# Minibinder mutations against a DUF1905 domain-containing protein

## The starting design

The starting design was an 82-residue minibinder that lay against a DUF1905 domain-containing protein using its first helix, the loop preceding that helix and several strand residues. All structures were model-generated, and their binding effects were predicted rather than measured.

Target sequence: MKKYKFKAKIQQAIVGEGGAYILFPYDVEEEFGTRGRVPVNVTFDGVPYKGSLVKYGQPQHMLGILKAIREQIGKGSGDTIDVVVWRDEEERKVEIPAAFKKLLKSEGLLAGFEKLSFTHRKEYVRWIEEAKKEETRQNRVAKAIAMLRKGVKTPR

Starting binder sequence: QEDEDDLEIDIYLFETKKPIYIFIHIESPKIDILTIFELKNGELKLLDVVKMTPDMDAYDVAEFLIEIMKEAGGEEGEFYKV

Structure prediction before any mutation:
Amino acid sequence: MKKYKFKAKIQQAIVGEGGAYILFPYDVEEEFGTRGRVPVNVTFDGVPYKGSLVKYGQPQHMLGILKAIREQIGKGSGDTIDVVVWRDEEERKVEIPAAFKKLLKSEGLLAGFEKLSFTHRKEYVRWIEEAKKEETRQNRVAKAIAMLRKGVKTPR
Amino acid sequence: QEDEDDLEIDIYLFETKKPIYIFIHIESPKIDILTIFELKNGELKLLDVVKMTPDMDAYDVAEFLIEIMKEAGGEEGEFYKV
């Protein structure tokens, strides 16, 4: 389990009424094998937090820093903090329903599905599981297979 | 390749008691943008227009921004795709 230790400056939030973030100074694709969202465990000046690395239009992924954490460490925008980041492996897991997994395997789509981002995998599984009737769930499984054959990343 | 007539539009909402944040992802072969609005007290305010790249995902961007906005003292809300 690799931990990334670095100093970062707290920056003013991008949109809305504010908040704060820091920039992750490493190449996320090289380090984590994905360009998308990466769930992480974090410490900010030793204070633990769970968040995500997200790309928003800068070359670097961003990581939010909660107001409560900023208050606890006595720092705000413009201040430098010590950051430790490591991948949150528990958040990476998306439990695939047995019927869906069986069809993914038999159709040769399981490897492709597992290469989807965490978010896209979770949206497929959530869409299937939120069906209240078994007939609807079975229809959604069939549609998910068809969508995945066409390279559709998310059902909605 | 060449222009397709089909636009794909996905709308995500984060509804709190006061502001509603609206994320509109517009995608075609020629355009890929995420437009972000705040609807507060009957006024619609454009917050940002983001040019999407292959390494970005509109849902991830929306979730990230919501996480940051909750920290600014916003109330809890419901996030969903329309």

Binder residues I36, V50, M56, V61 and L65 gathered around Y56 on a target loop, and D48 hydrogen-bonded to it. Along the binder's helix, D60 met target R37, F64 rested on target strand residues V54 and M62, and E71 formed a salt bridge with target R70. Binder L47, L65, I68 and A72 lined the target's glycine-rich loop from V15 to G19.

All mutations were in the binder. Each trial modified the current lead, the best design up to that point.

## Trial 1: E63Q and E67F

Engineered into the starting design, E63Q and E67F loosened predicted binding. On the helix, E63 had grazed target R37, and E67 had hydrogen-bonded to target Y49. The pair removed two negative charges and the group making that bond, but the variant could not be placed reliably, leaving the cause open.

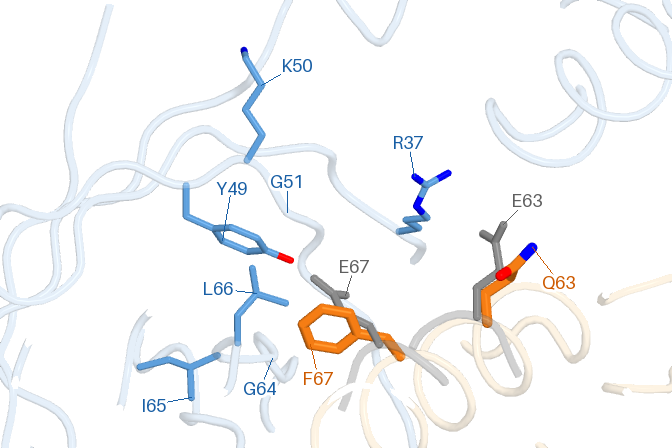
E67F and E63Q near target R37, Y49 and L66, with old side chains gray, new ones orange and target residues blue. Only one of the repeated predictions is pictured each time, with dashes for its possible hydrogen bonds; the discussion ignores those that don't recur across predictions.

## Trial 2: D48L, F64Y, E71Q and K81Y

With D48L, F64Y, E71Q and K81Y, predicted affinity fell far below the current lead's. Leucine could not reproduce the hydrogen bond from strand residue D48 to target Y56, nor glutamine the salt bridge to R70. Tyrosine added a hydroxyl at the nonpolar F64 contact and replaced strand residue K81, which had bonded to the backbone of target R156. No dependable pose emerged to separate these effects.

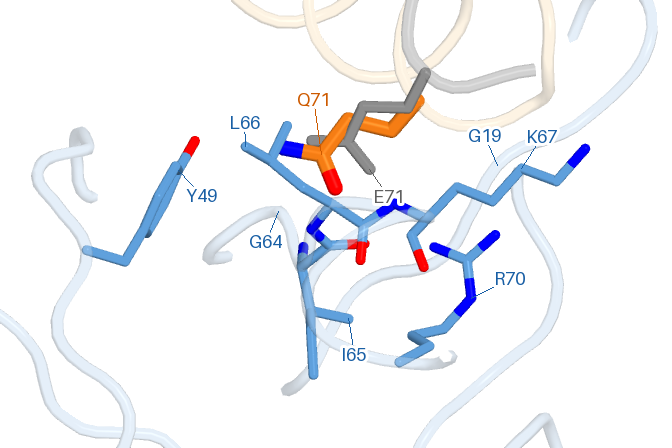
E71Q, overlaid on the earlier pose, near target L66, K67 and R70.

## Trial 3: D60K and E71I

The interface predicted for D60K with E71I was likely worse than the current lead's. D60 had hydrogen-bonded to target T119 and the R37 backbone, while E71 had engaged the L66 backbone and R70. The new pose was uncertain, but lysine beside an arginine, and isoleucine replacing a salt-bridge partner, plausibly suited these basic sites poorly.

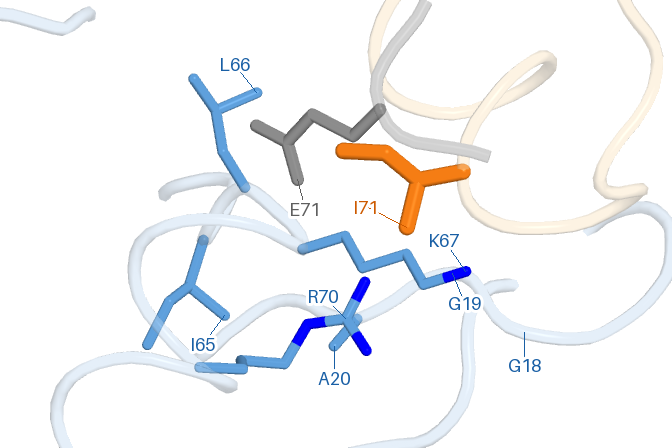
E71I near target L66, K67 and R70.

## Trial 4: D60N and F64K

Together, D60N and F64K greatly weakened predicted binding. Asparagine removed a negative charge beside target R37, and lysine put a positive one where the ring had covered V54 and M62. Burying that charge could be costly, although no trustworthy pose was available to show it.

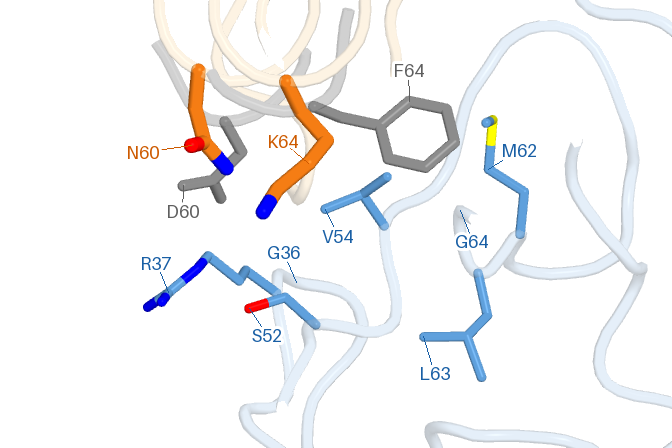
F64K and D60N near target R37, V54 and M62.

## Trial 5: E67M and M69L

Introducing E67M and M69L on the helix roughly preserved predicted binding. The pose shifted, and M67 packed against target G64 where glutamate had bonded to Y49. L69, like the methionine before it, only brushed the V15 loop. The Y49 bond therefore appeared replaceable, but the starting design remained the current lead.

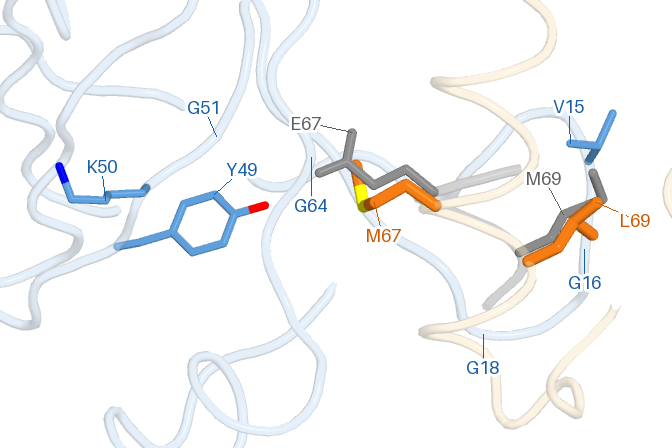
E67M and M69L near target V15, G16, Y49 and G64.

## Trial 6: F64Y and E67N

Predicted affinity diminished with F64Y and E67N. Tyrosine kept the ring but brought a polar group toward target V54 and M62, and asparagine shortened the side chain that had reached Y49. With the binder's placement unresolved, either could have been responsible.

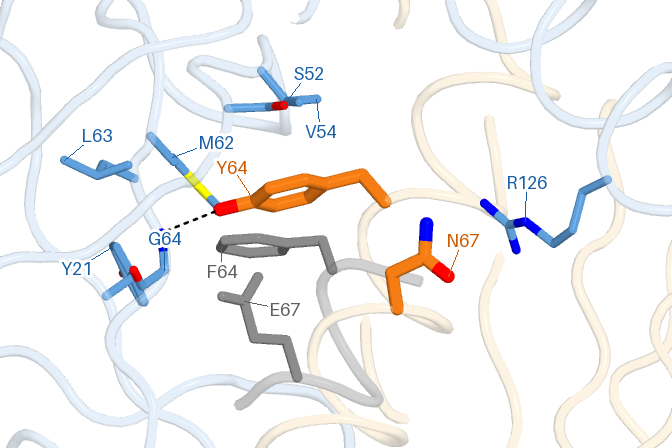
F64Y and E67N near target V54, M62 and G64.

## Trial 7: M56W and F64Q

M56W with F64Q gave a predicted interface likely poorer than the current lead's. Loop residue M56 had fitted against target K55, Y56 and G57, where a rigid tryptophan might be harder to accommodate. Glutamine offered V54 and M62 an amide instead of a hydrophobic ring. The modelling settled on no clear pose.

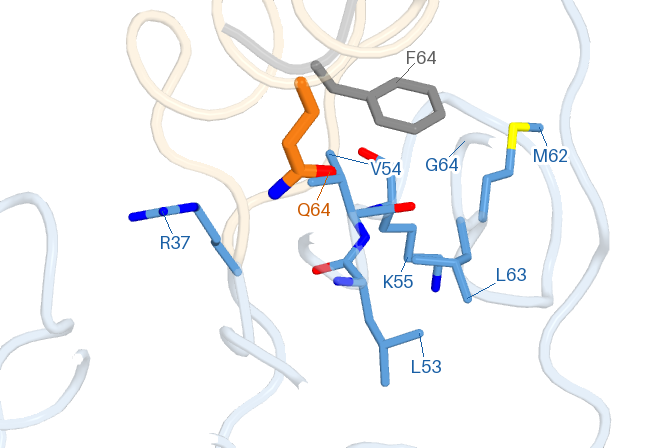
F64Q, overlaid on the earlier pose, near target V54 and M62.

## Trial 8: D57E and E71D

D57E and E71D strengthened predicted binding, and the variant became the current lead. Both kept their charge while changing length. Loop position 57 went from a hydrogen bond with target H120 to a glancing contact. On the helix, D71 still packed against target L66 but lacked the backbone bond and the R70 salt bridge. These lost contacts did not explain the gain.

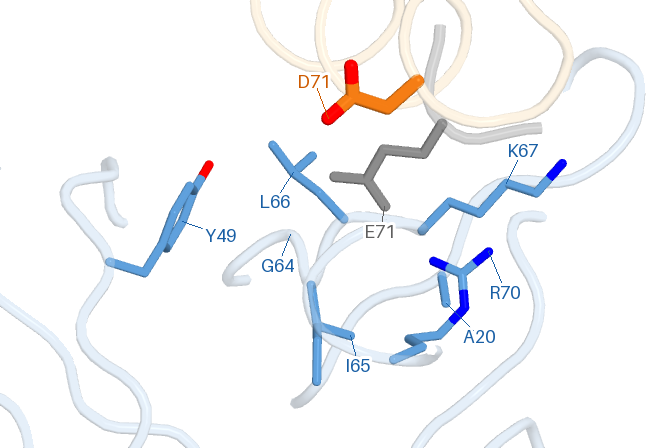
E71D near target L66, K67 and R70.

## Trial 9: M69I

Built into the current lead, M69I loosened predicted binding and was dropped. This helix position traded a faint contact with target V15 for an equally faint one with G16. Isoleucine's branching is less favorable in a helix, but the contacts offered little explanation.

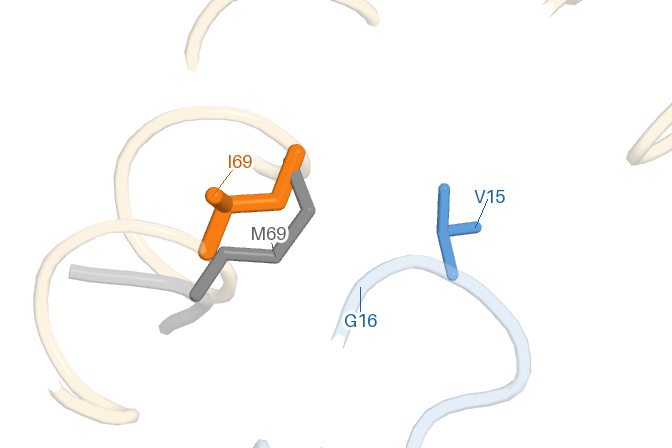
M69I near target V15 and G16.

## Trial 10: E57W, D60Q, I68V and D71E

With E57W, D60Q, I68V and D71E, computed affinity dropped sharply. The set added bulk near target H120, removed the acid contacting R37 and T119, trimmed a light contact with the glycine-rich loop and lengthened the side chain against L66. Lacking a credible pose, the loss could not be assigned to any one mutation.

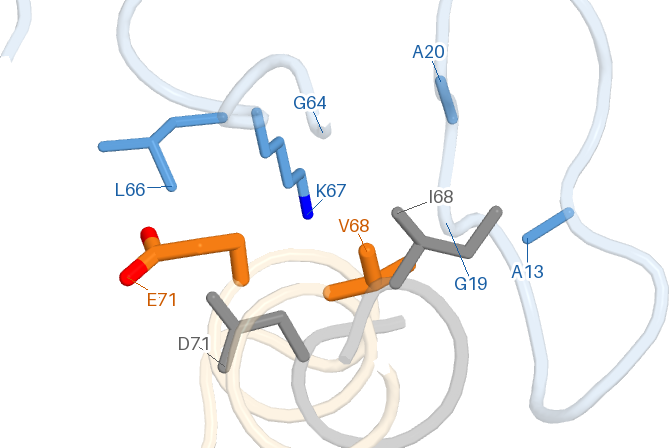
D71E and I68V near target A13, G19, L66 and K67.

## Trial 11: T53D

The predicted interface for T53D was likely better than the current lead's, and the mutation was carried forward. Threonine at this loop position had made no lasting target contact, whereas aspartate packed against target K55 and formed a salt bridge with it. Binder D55 lost its own contacts with that lysine, suggesting that position 53 was the better place to present the charge.

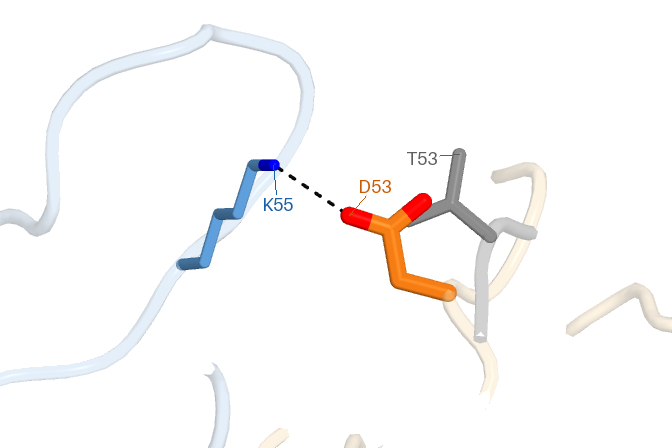
T53D beside target K55.

## Trial 12: D32N, L65V, E67M and M69I

D32N, L65V, E67M and M69I together strengthened predicted binding, and all four entered the current lead. Strand position 32 stayed clear of the target. V65 kept target Y56 but lost V15, M67 kept L66 but gave up the Y49 bond, and I69 packed against V15 as methionine had in the current lead. Binder F64 also gained contact with Y56, and I68 with A13. This repacking may have helped, though no mutation was isolated. M69I had been unfavorable alone, so its effect was either outweighed or dependent on context.

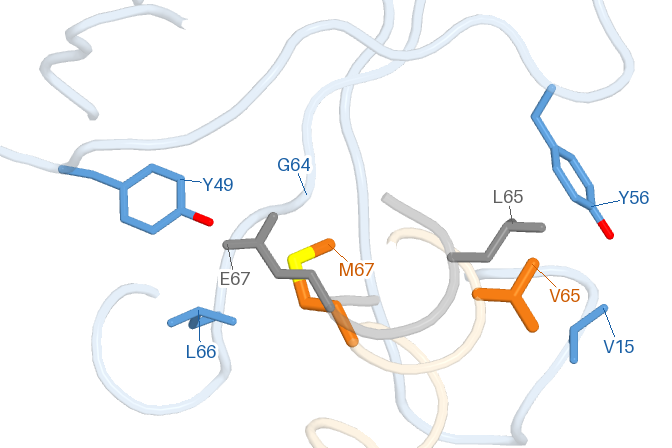
L65V and E67M near target V15, Y49, Y56 and L66.

## Trial 13: I36V and F64A

Engineered into the current lead, I36V and F64A severely loosened predicted binding. Strand residue I36 had touched target Y56, and F64 had spanned V54, Y56 and M62. Both replacements were smaller and probably left this surface underfilled, although the variant's pose was unreliable.

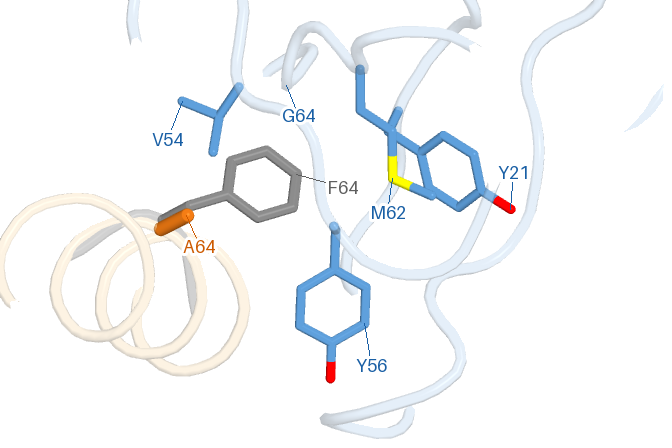
F64A, overlaid on the earlier pose, near target V54, Y56 and M62.

## Trial 14: E57W

Predicted affinity diminished with E57W alone. Loop residue E57 had by then no persistent target contact, while tryptophan packed against target T119, E123 and R126, and binder D53 gained packing on K55. The added contacts did not account for the decline. Losing a negative charge near a basic surface was one possible cause.

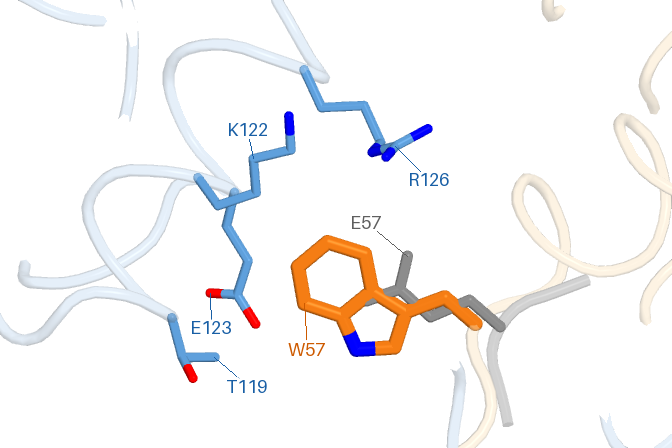
E57W near target T119, E123 and R126.

## Trial 15: V65L and G73S

V65L with G73S gave a predicted interface likely better than the current lead's, and both were kept. The restored leucine again bridged target V15 and Y56. Binder I68 and I69 gained contact with G16, while I36 and F64 lost Y56 and I68 lost A13. Helix position 73 made no stable target contact with either residue. Leucine's longer reach was a plausible benefit, though serine may also have steadied the helix.

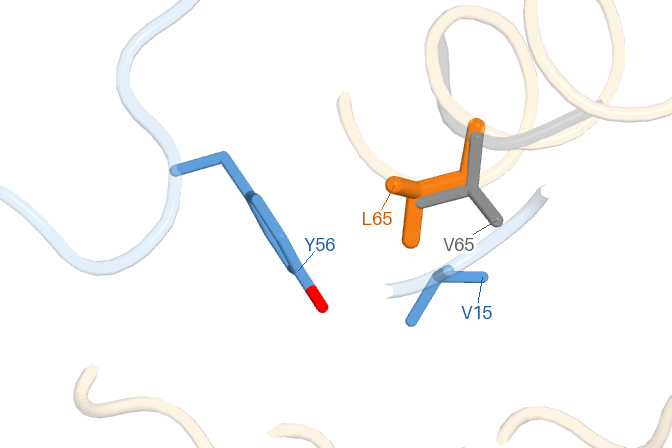
V65L near target V15 and Y56, with the old binder overlaid on the new pose.

## Trial 16: L47G, E57Q, F64L and A72Y

L47G, E57Q, F64L and A72Y greatly weakened predicted binding. Glycine removed a strand side chain that had packed against target V15, glutamine neutralized loop position 57, and leucine replaced the ring on V54 and M62. Tyrosine may have crowded target G16 and G18, where alanine had fitted. No convincing pose distinguished these possibilities.

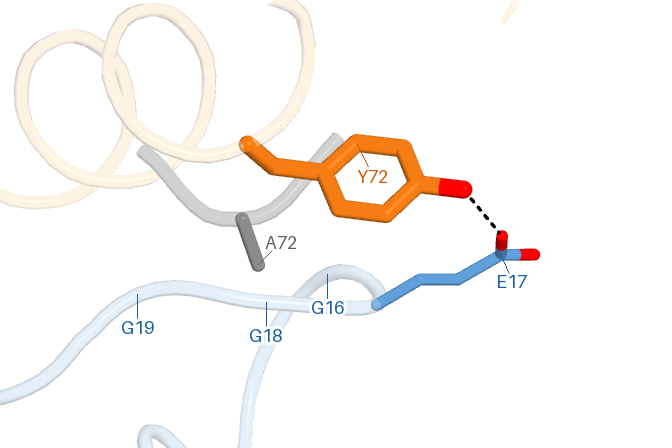
A72Y near target G16, E17, G18 and G19.

## The final design

The best design came from trial 15, with far better predicted binding than the start and a confidently modelled interface. It carried D32N, T53D, D57E, E67M, M69I, E71D and G73S.

Final binder sequence: QEDEDDLEIDIYLFETKKPIYIFIHIESPKINILTIFELKNGELKLLDVVKMDPDMEAYDVAEFLIMIIKDASGEEGEFYKV

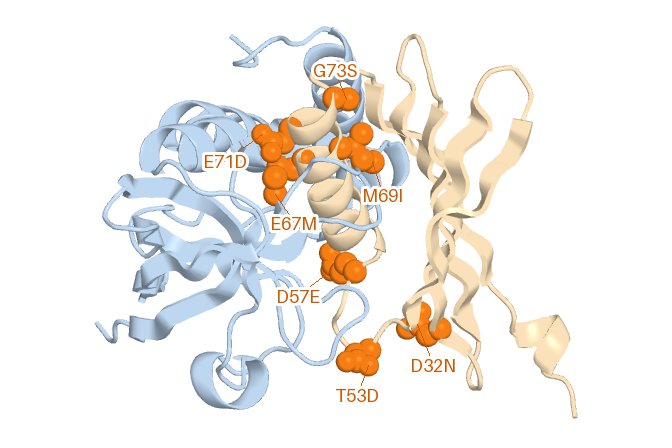
The final complex, with the target pale blue, the binder pale orange and side chains differing from the start as orange spheres.

## What the predictions favor

The predictions favored a hydrophobic center, with binder F64 on target V54 and M62, and V50, V61 and L65 around target Y56, to which D48 hydrogen-bonded. Every variant replacing F64 fared worse, although each carried other mutations. Along the target's glycine-rich loop, the favored side chains were aliphatic: L47, L65, I68, I69 and a small A72. M67 packed against target L66.

Acidic residues suited the basic rim. D53, paired with target K55, was the only gain traced to a single mutation. D60 lay against target R37, and in the final model D71 bonded to the K67 backbone and formed a salt bridge with R70.

The predictions argued against tryptophan at position 57 and, less directly, against replacing F64, removing the acids at 60 and 71, or adding bulk at 72.